Q: The target is small ribosomal subunit protein uS19 from Macrococcus.

Target sequence: MLEMPICATDMCIYQSPEVEGKTQIYSFCGEVRIIDERAEKLLDQTLIFFGSNIKTRRQSAKVLTRHMHHLPIIIEPSIEWMYYPIHQSKTHFQLFIQHQMIYHFEGKKDQTRIFFINNMELVVPQNINFIHKQHQKALLLADLQSKIIKRQLHLSNYR

Starting minibinder: MSKIEELLEKLLELFKKGKIDILMVRRSPDTGKIVKVIVEGPDDDEVQELYKELLEAIEEEEKEE

The two are predicted to dock like this:
């Protein structure tokens, strides 16, 4: 595989059971790509370019954040490139969003409106408390991972 | 209220009924007008008919500009 299926400007990764084995990727510029593969597999294939995989990233997220479920997946921490799931186990679709592309949430009991920095709005059937919780997990993971990297960078500069 | 916004409100009602998984709206930063809508979800005839009408209304408005 010579190309990464997902790039850092991709905001949303959506997989519906209605389009079996296909994933829709929504870019910052407004382009939509359809790839004939499962969303988690595309994330895993992208992670290969960074010497990792979903299993490893989820294990790291569990250790760092002490959360067990619906964990964010870091692609490359140095540029804060990560996706977090906003679907639950009972949800019939999968949807991953990039935390740094979002500036605002508005919600009701049965839906949340997510505002992206490129003037796109996404409406999902999840309550705002769940979305906030998922977003907070992503922010926590990014912060903890950044601190680890900065510490090692400082140590390496003193050798 | 514009035809586009009227149709979007109808789609949002179907969203409340669980017939739509996600609804994505892009607005022009200059005008605030809706320039793109994406609807994803189960295959529902009413949703698809409204979505088709909405896309046609967006295209028609762009041609008038």
């Amino acid at each position: 595989m010579l190309e990464m299926p997902i790039c850092a400007t991709d905001m949303c990764i959506y997989q519906s059971p209605e389009v079996e084995g296909k994933t829709q990727i929504y870019s910052f510029c407004g382009e939509v790509r359809i790839i004939d593969e499962r969303a988690e597999k595309l994330l895993d294939q992208t992670l290969i370019f960074f010497g990792s995989n979903i299993k490893t990233r989820r294990q790291s997220a569990k250790v760092l954040t002490r959360h067990m479920h619906h964990l964010p997946i870091i692609i490359e921490p140095s540029i804060e490139w990560m996706y977090y799931p906003i679907h639950q186990s009972k949800t019939h679709f999968q949807l991953f969003i990039q935390h740094q592309m979002i500036y605002h949430f508005e919600g009701k009991k049965d839906q949340t409106r997510i505002f992206f920095i490129n003037n796109m709005e996404l409406v999902v059937p999840q309550n705002i408390n769940f979305i906030h919780k998922q977003h907070q997990k992503a922010l926590l993971l990014a912060d903890l991972q950044s601190k680890i990297i900065k510490r090692q960078l400082h140590l390496s500069n003193y050798r | 209220m514009s035809k586009i916004e009227e149709l979007l409100e109808k789609l949002l009602e179907l969203f409340k009924k669980g017939k739509i998984d996600i609804l994505m709206v892009r607005r022009s930063p200059d005008t605030g007008k809706i320039v793109k809508v994406i609807v994803e979800g189960p295959d529902d005839d009413e949703v698809q008919e409204l979505y088709k009408e909405l896309l046609e209304a967006i295209e028609e408005e762009e041609k008038e500009e």

A: No binding has been measured; every structure and outcome here is a computed prediction.

Q: What does F15W/R26M do to the binder?

A: It is predicted to bind worse. In the starting design, Phe15 on the first helix rests against the target's Gln111, Val123, Val124 and Pro125. Arg26, on the first strand, lies against target Met120 and hydrogen bonds to the backbone of Cys29. The candidate cannot be placed reliably, so its contacts are unknown. Tryptophan may be too bulky, but the two effects cannot be separated.

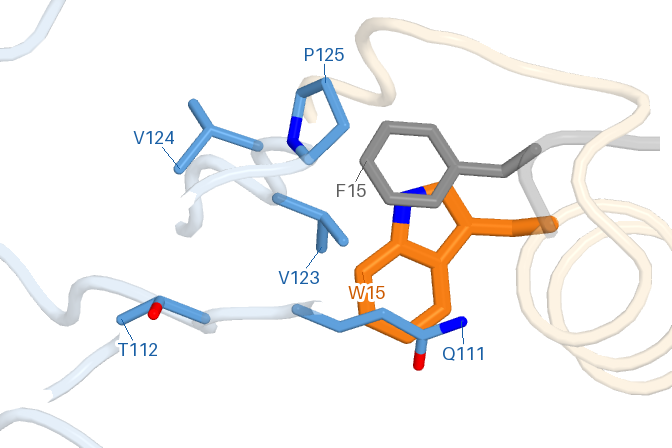
F15W near target Gln111, Val123, Val124 and Pro125, with the old side chain gray, the new one orange and target residues blue. Throughout, dashed lines are the polar contacts of just the one model drawn; the text goes by what most predictions agree on, which may be fewer bonds.

Q: And M24R/R26W?

A: Computed binding drops sharply, with no dependable binding position. Binder Met24 sits among the target's Tyr26, Met120 and Leu122. Putting a charge into that greasy patch is plausibly costly, though the large tryptophan replacing Arg26 could contribute.

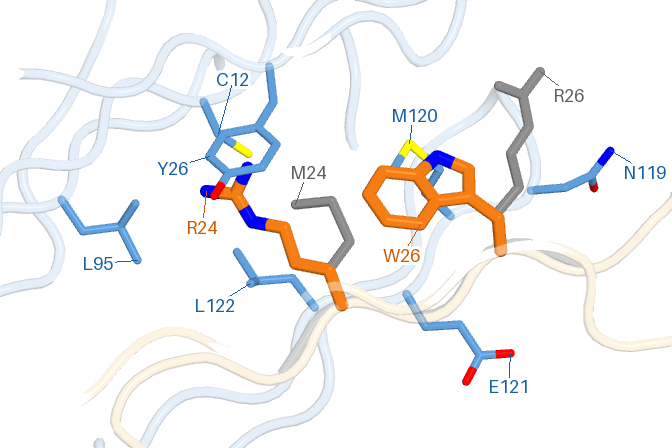
M24R/R26W overlaid on the earlier design's pose, near target Tyr26, Met120 and Leu122.

Q: What about R26F/R27K?

A: Predicted binding is about unchanged, so the starting design stays. Binder Phe26 loses the hydrogen bond to target Cys29 but lies against Tyr26 and Met120. Lys27 keeps the arginine's salt bridge to target Glu121, though not its backbone bond to Asn119. Gains and losses may roughly cancel.

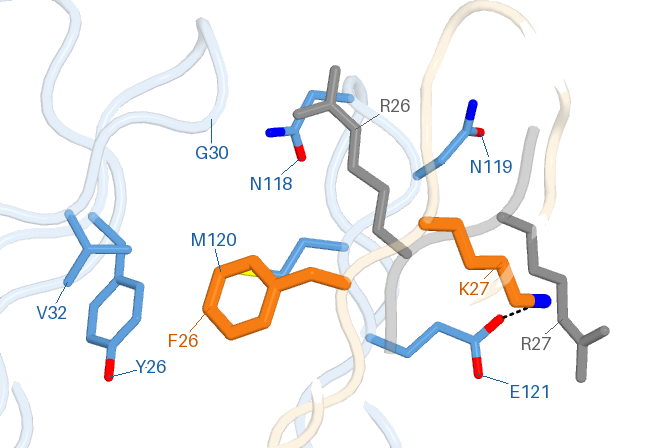
R26F/R27K near target Tyr26, Met120 and Glu121.

Q: How does I22T/L23I fare?

A: The pair is predicted to impair binding, and its placement is uncertain. Binder Ile22 nestles against the target's Tyr14, Phe93 and Leu122, while Leu23 pairs its backbone with target Val123. A smaller, polar threonine probably fills that hydrophobic site poorly, although neither mutation is tested alone.

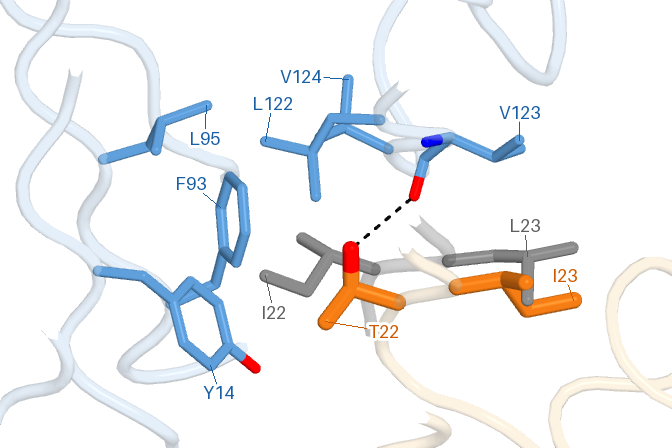
I22T/L23I near target Tyr14, Phe93, Leu122 and Val123.

Q: What happens with K16V/P29R?

A: Computed binding goes down. Binder Val16 removes a positive charge near target Lys108 but only grazes Gln111, and loop residue 29 just brushes target Asn119 as either proline or arginine. Elsewhere, binder Ile22 loses target Phe93, and Arg26 loses its bond to target Cys29, which may outweigh any relief from repulsion.

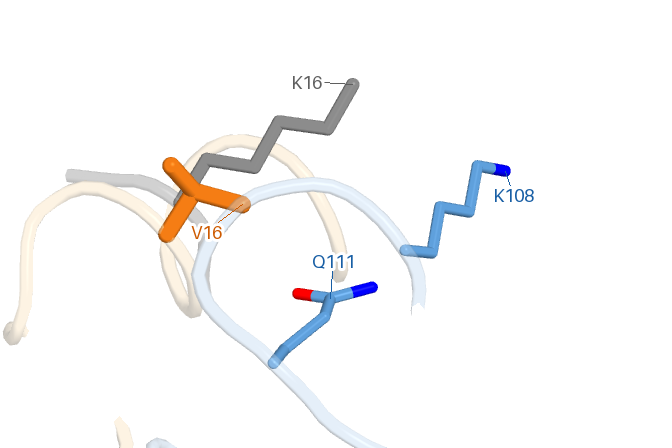
K16V beside target Lys108 and Gln111.

Q: What does L12Q do?

A: It is predicted to bind better and becomes the best design so far. Leu12, on the binder's first helix, hardly reaches target Arg113; glutamine lightly touches Gln111, Arg113 and Val123. A polar side chain may suit these partly polar surroundings, but such faint contacts explain little, especially as binder Leu23 loses its side-chain contact with Val123.

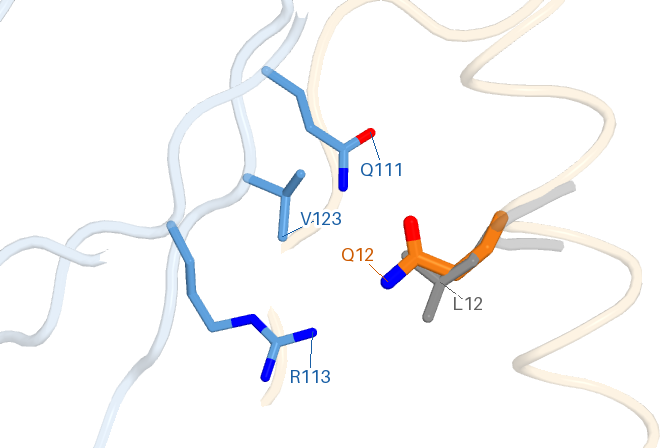
L12Q near target Gln111, Arg113 and Val123.

Q: Building on that, what about Q12W/V25R?

A: Predicted binding is far worse, and no reliable arrangement emerges. Binder Val25 pairs its backbone with target Glu121. An arginine there could be repelled by nearby target Arg113, or tryptophan could crowd the space that Gln12 occupies.

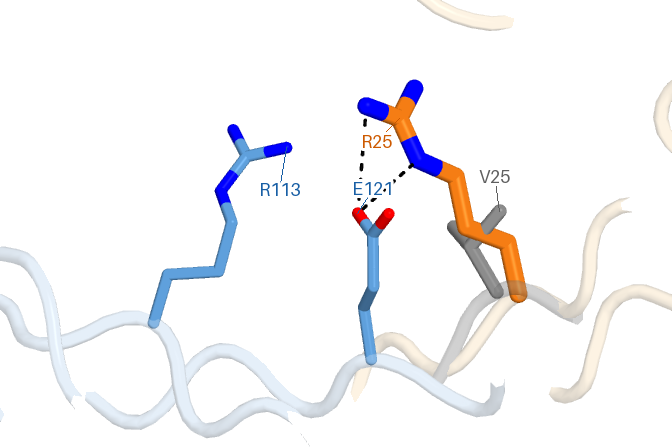
V25R beside target Arg113 and Glu121.

Q: And Q12G/K16M?

A: Again computed binding falls steeply, leaving the binder's position unclear. Both original residues only skim the target around Gln111, so lost contacts hardly account for this. Glycine tends to destabilize helices and may loosen this one, though the methionine could matter too.

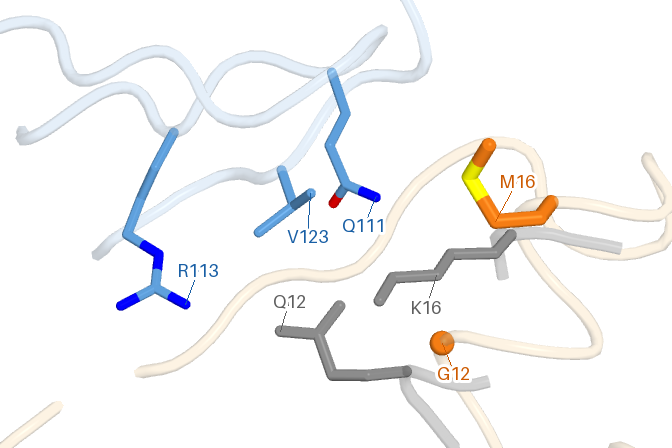
Q12G/K16M near target Gln111, Arg113 and Val123.

Q: What is the effect of I22Y?

A: This mutation alone is predicted to impair binding severely. No trustworthy complex is found, suggesting that the site formed by target Tyr14, Phe93 and Leu122 cannot take a large ring with a hydroxyl. Together with the threonine candidate, it points to a need for a medium-sized hydrophobic residue.

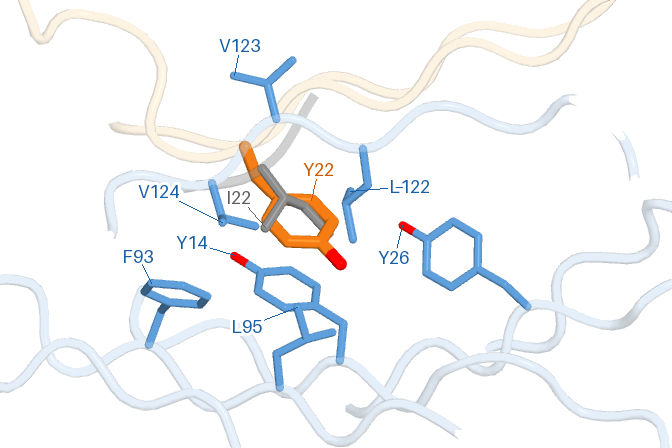
I22Y among target Tyr14, Phe93 and Leu122.

Q: How about P29A/K36E?

A: Computed binding holds roughly level, and the pair is not kept. Binder Ala29 brushes target Asn119 as proline does. On the second strand, Glu36 gives up lysine's hydrogen bond to the backbone of target Gly30, while binder Leu23 regains contact with target Val123. The lost bond seems dispensable here.

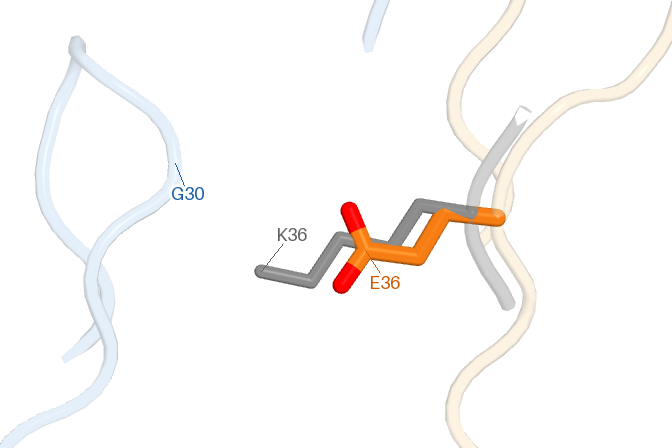
K36E beside target Gly30.

Q: What does D21S do?

A: It is predicted to bind much worse. Asp21, on the binder's first strand, hydrogen bonds to the target's Tyr14 and His92 and sits against Phe93. Serine only grazes Tyr14, Val123 and Pro125. Its short, neutral side chain apparently cannot replace the carboxylate as an anchor.

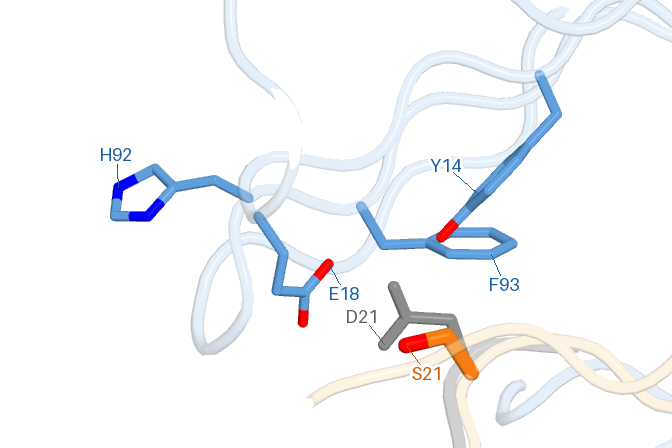
D21S near target Tyr14, His92 and Phe93.

Q: What about Q12E/I38R?

A: Computed binding rises greatly, making this the best design so far. Binder Glu12 turns glutamine's light contacts into salt bridges with target Lys108 and Arg113. On the second strand, Ile38 simply leans on target Tyr26; the longer Arg38 keeps that contact, reaches Val32 and hydrogen bonds to Gln24 and Tyr26. Binder Ile22 also trades target Phe93 for Tyr26. Both mutations look helpful, but their shares are unknown.

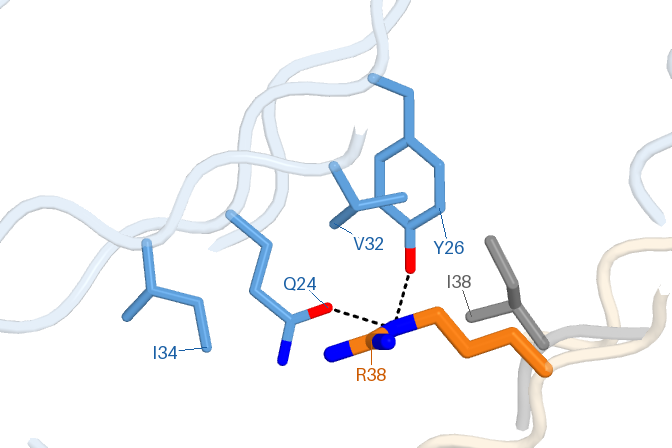
I38R near target Gln24, Tyr26, Val32 and Ile34.

Q: From there, what does E53A change?

A: Predicted binding hardly moves, and Glu53 stays. This position on the binder's second helix makes no lasting contact with the target as either residue.

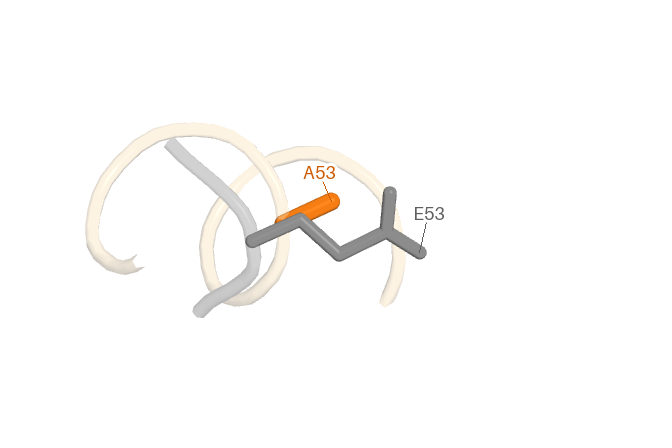
E53A, with no target residue close enough to draw.

Q: And K36L?

A: The candidate is predicted to bind worse. Binder Leu36 loses the hydrogen bond to target Gly30 and finds no steady replacement. Glutamate loses the same bond without evident cost in an earlier candidate, so the contacts are not a full explanation; this position may simply prefer a polar residue.

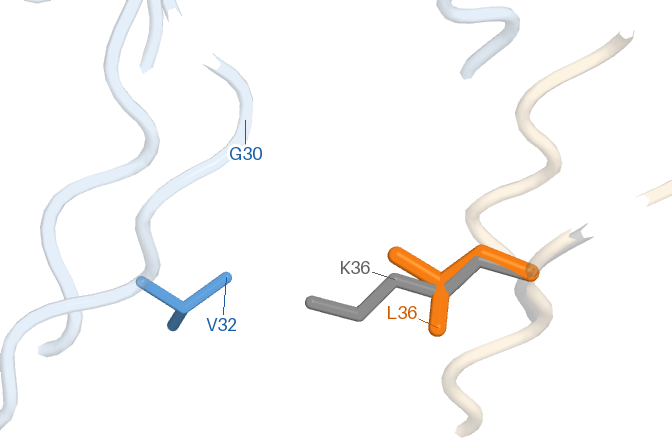
K36L near target Gly30 and Val32.

Q: How does E12L/L23F fare?

A: Computed binding goes down a long way. Binder Leu12 forfeits the salt bridges to target Lys108 and Arg113, whereas Phe23 preserves both the backbone pairing and the side-chain contact with target Val123. The missing charge is the likelier cause, though the larger ring may add to it.

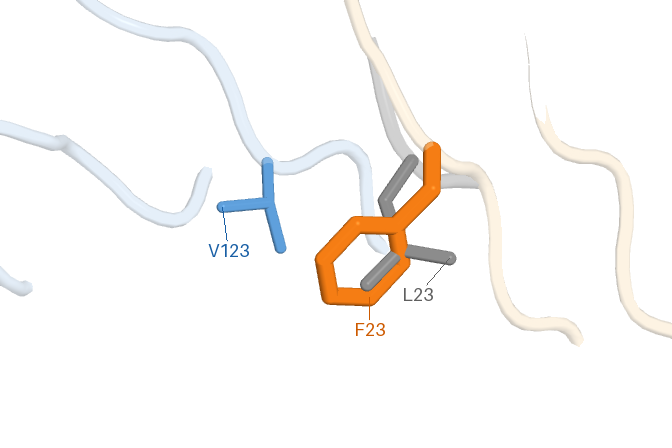
L23F beside target Val123.

Q: What happens with V25Y/R26K?

A: These mutations are predicted to impair binding. Binder Tyr25 keeps the backbone bond to target Glu121 and adds contact with Glu121 and Val123, while Lys26 lies against target Met120 as arginine does. However, binder Glu12 loses its bridge to target Lys108, and Arg38 its bond to target Gln24. Despite some new contacts elsewhere, the bulky ring may be nudging the binder off its better interactions.

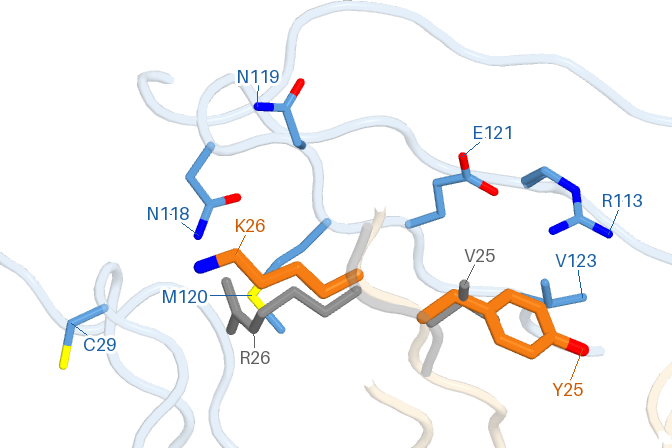
V25Y/R26K near target Arg113, Met120, Glu121 and Val123.

Q: What about F15Y?

A: Predicted binding becomes far worse, with no credible placement. Binder Phe15 rests on the target's Val123, Val124 and Pro125, and tyrosine adds only a hydroxyl. That group probably lacks room or a partner on this hydrophobic surface.

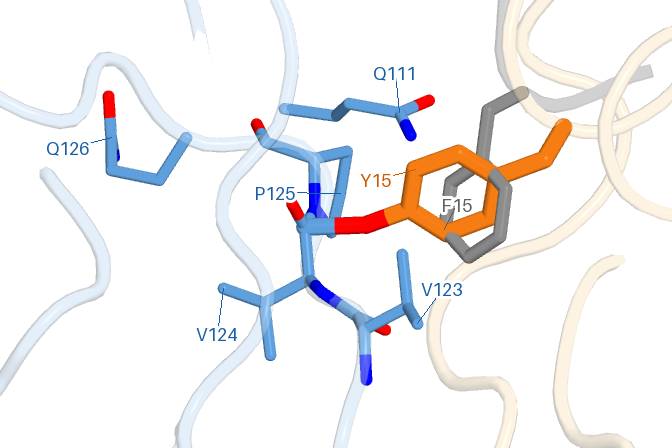
F15Y near target Gln111, Val123, Val124 and Pro125.

Q: And F15M/L23I?

A: The pair is predicted to improve binding and gives the best design so far. Binder Met15 keeps phenylalanine's contacts and adds target Gln111, while Ile23 holds target Val123 as leucine does. Nearby, binder Glu12 gains a backbone hydrogen bond to target Gln111, Ile22 reaches target Leu95, and Met24 reaches target Cys12. Flexible methionine may let the binder settle closer, though isoleucine's preference for strands could also help. The result also suggests that threonine is the liability in I22T/L23I.

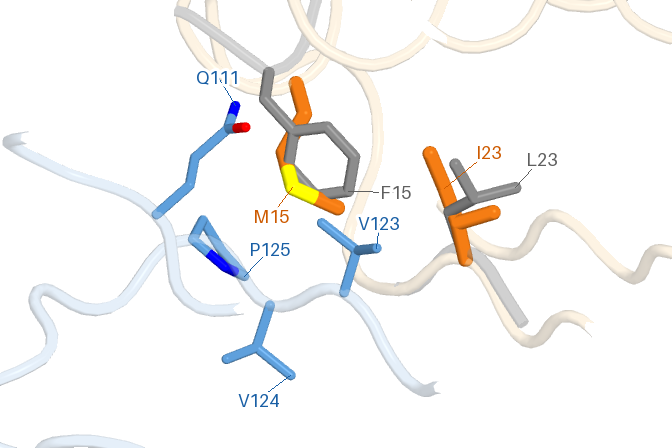
F15M/L23I near target Gln111, Val123, Val124 and Pro125.

Q: What does V25I do?

A: Computed binding stays about the same, so Val25 remains. Isoleucine makes the same backbone bond to target Glu121, and its extra carbon adds no evident contact.

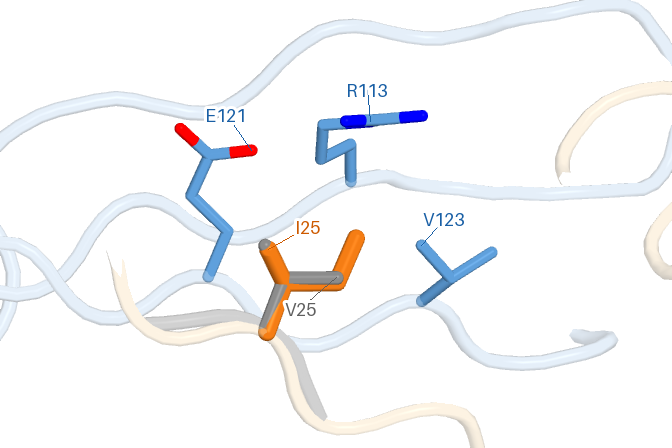
V25I near target Arg113, Glu121 and Val123.

Q: Which design is best overall?

A: The one carrying L12E/F15M/L23I/I38R. It is predicted to bind far better than the starting design, and its interface is modelled with confidence.

Final sequence: MSKIEELLEKLEELMKKGKIDIIMVRRSPDTGKIVKVRVEGPDDDEVQELYKELLEAIEEEEKEE

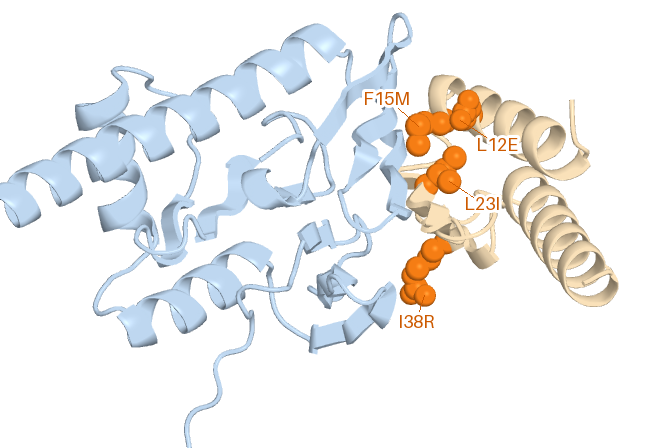
The final complex, with the target pale blue, the binder pale orange and the side chains that differ from the start as orange spheres.

Q: What does this target want from a binder?

A: The predictions favor a strand whose backbone, at binder positions 23, 25 and 27, pairs with the target's Val123, Glu121 and Asn119. Hydrophobic side chains of moderate size surround that pairing: binder Met15 against target Val123 to Pro125, Ile22 against target Tyr14 and Leu122, and Met24 against target Tyr26 and Met120. Isoleucine suits position 23, and valine or isoleucine position 25.

Around this core, they favor well-matched polar groups. Binder Glu12 meets target Lys108 and Arg113, Asp21 bonds to target Tyr14, a positive residue at 27 meets target Glu121, and Arg38 reaches target Gln24 and Tyr26.

The clearest things to avoid are tyrosine at binder position 15 or 22, serine at 21 and, less severely, leucine at 36. Paired mutations also argue, with less certainty, against tryptophan at 15, threonine at 22, a charge at 24, large residues at 25, and glycine or hydrophobic residues at 12.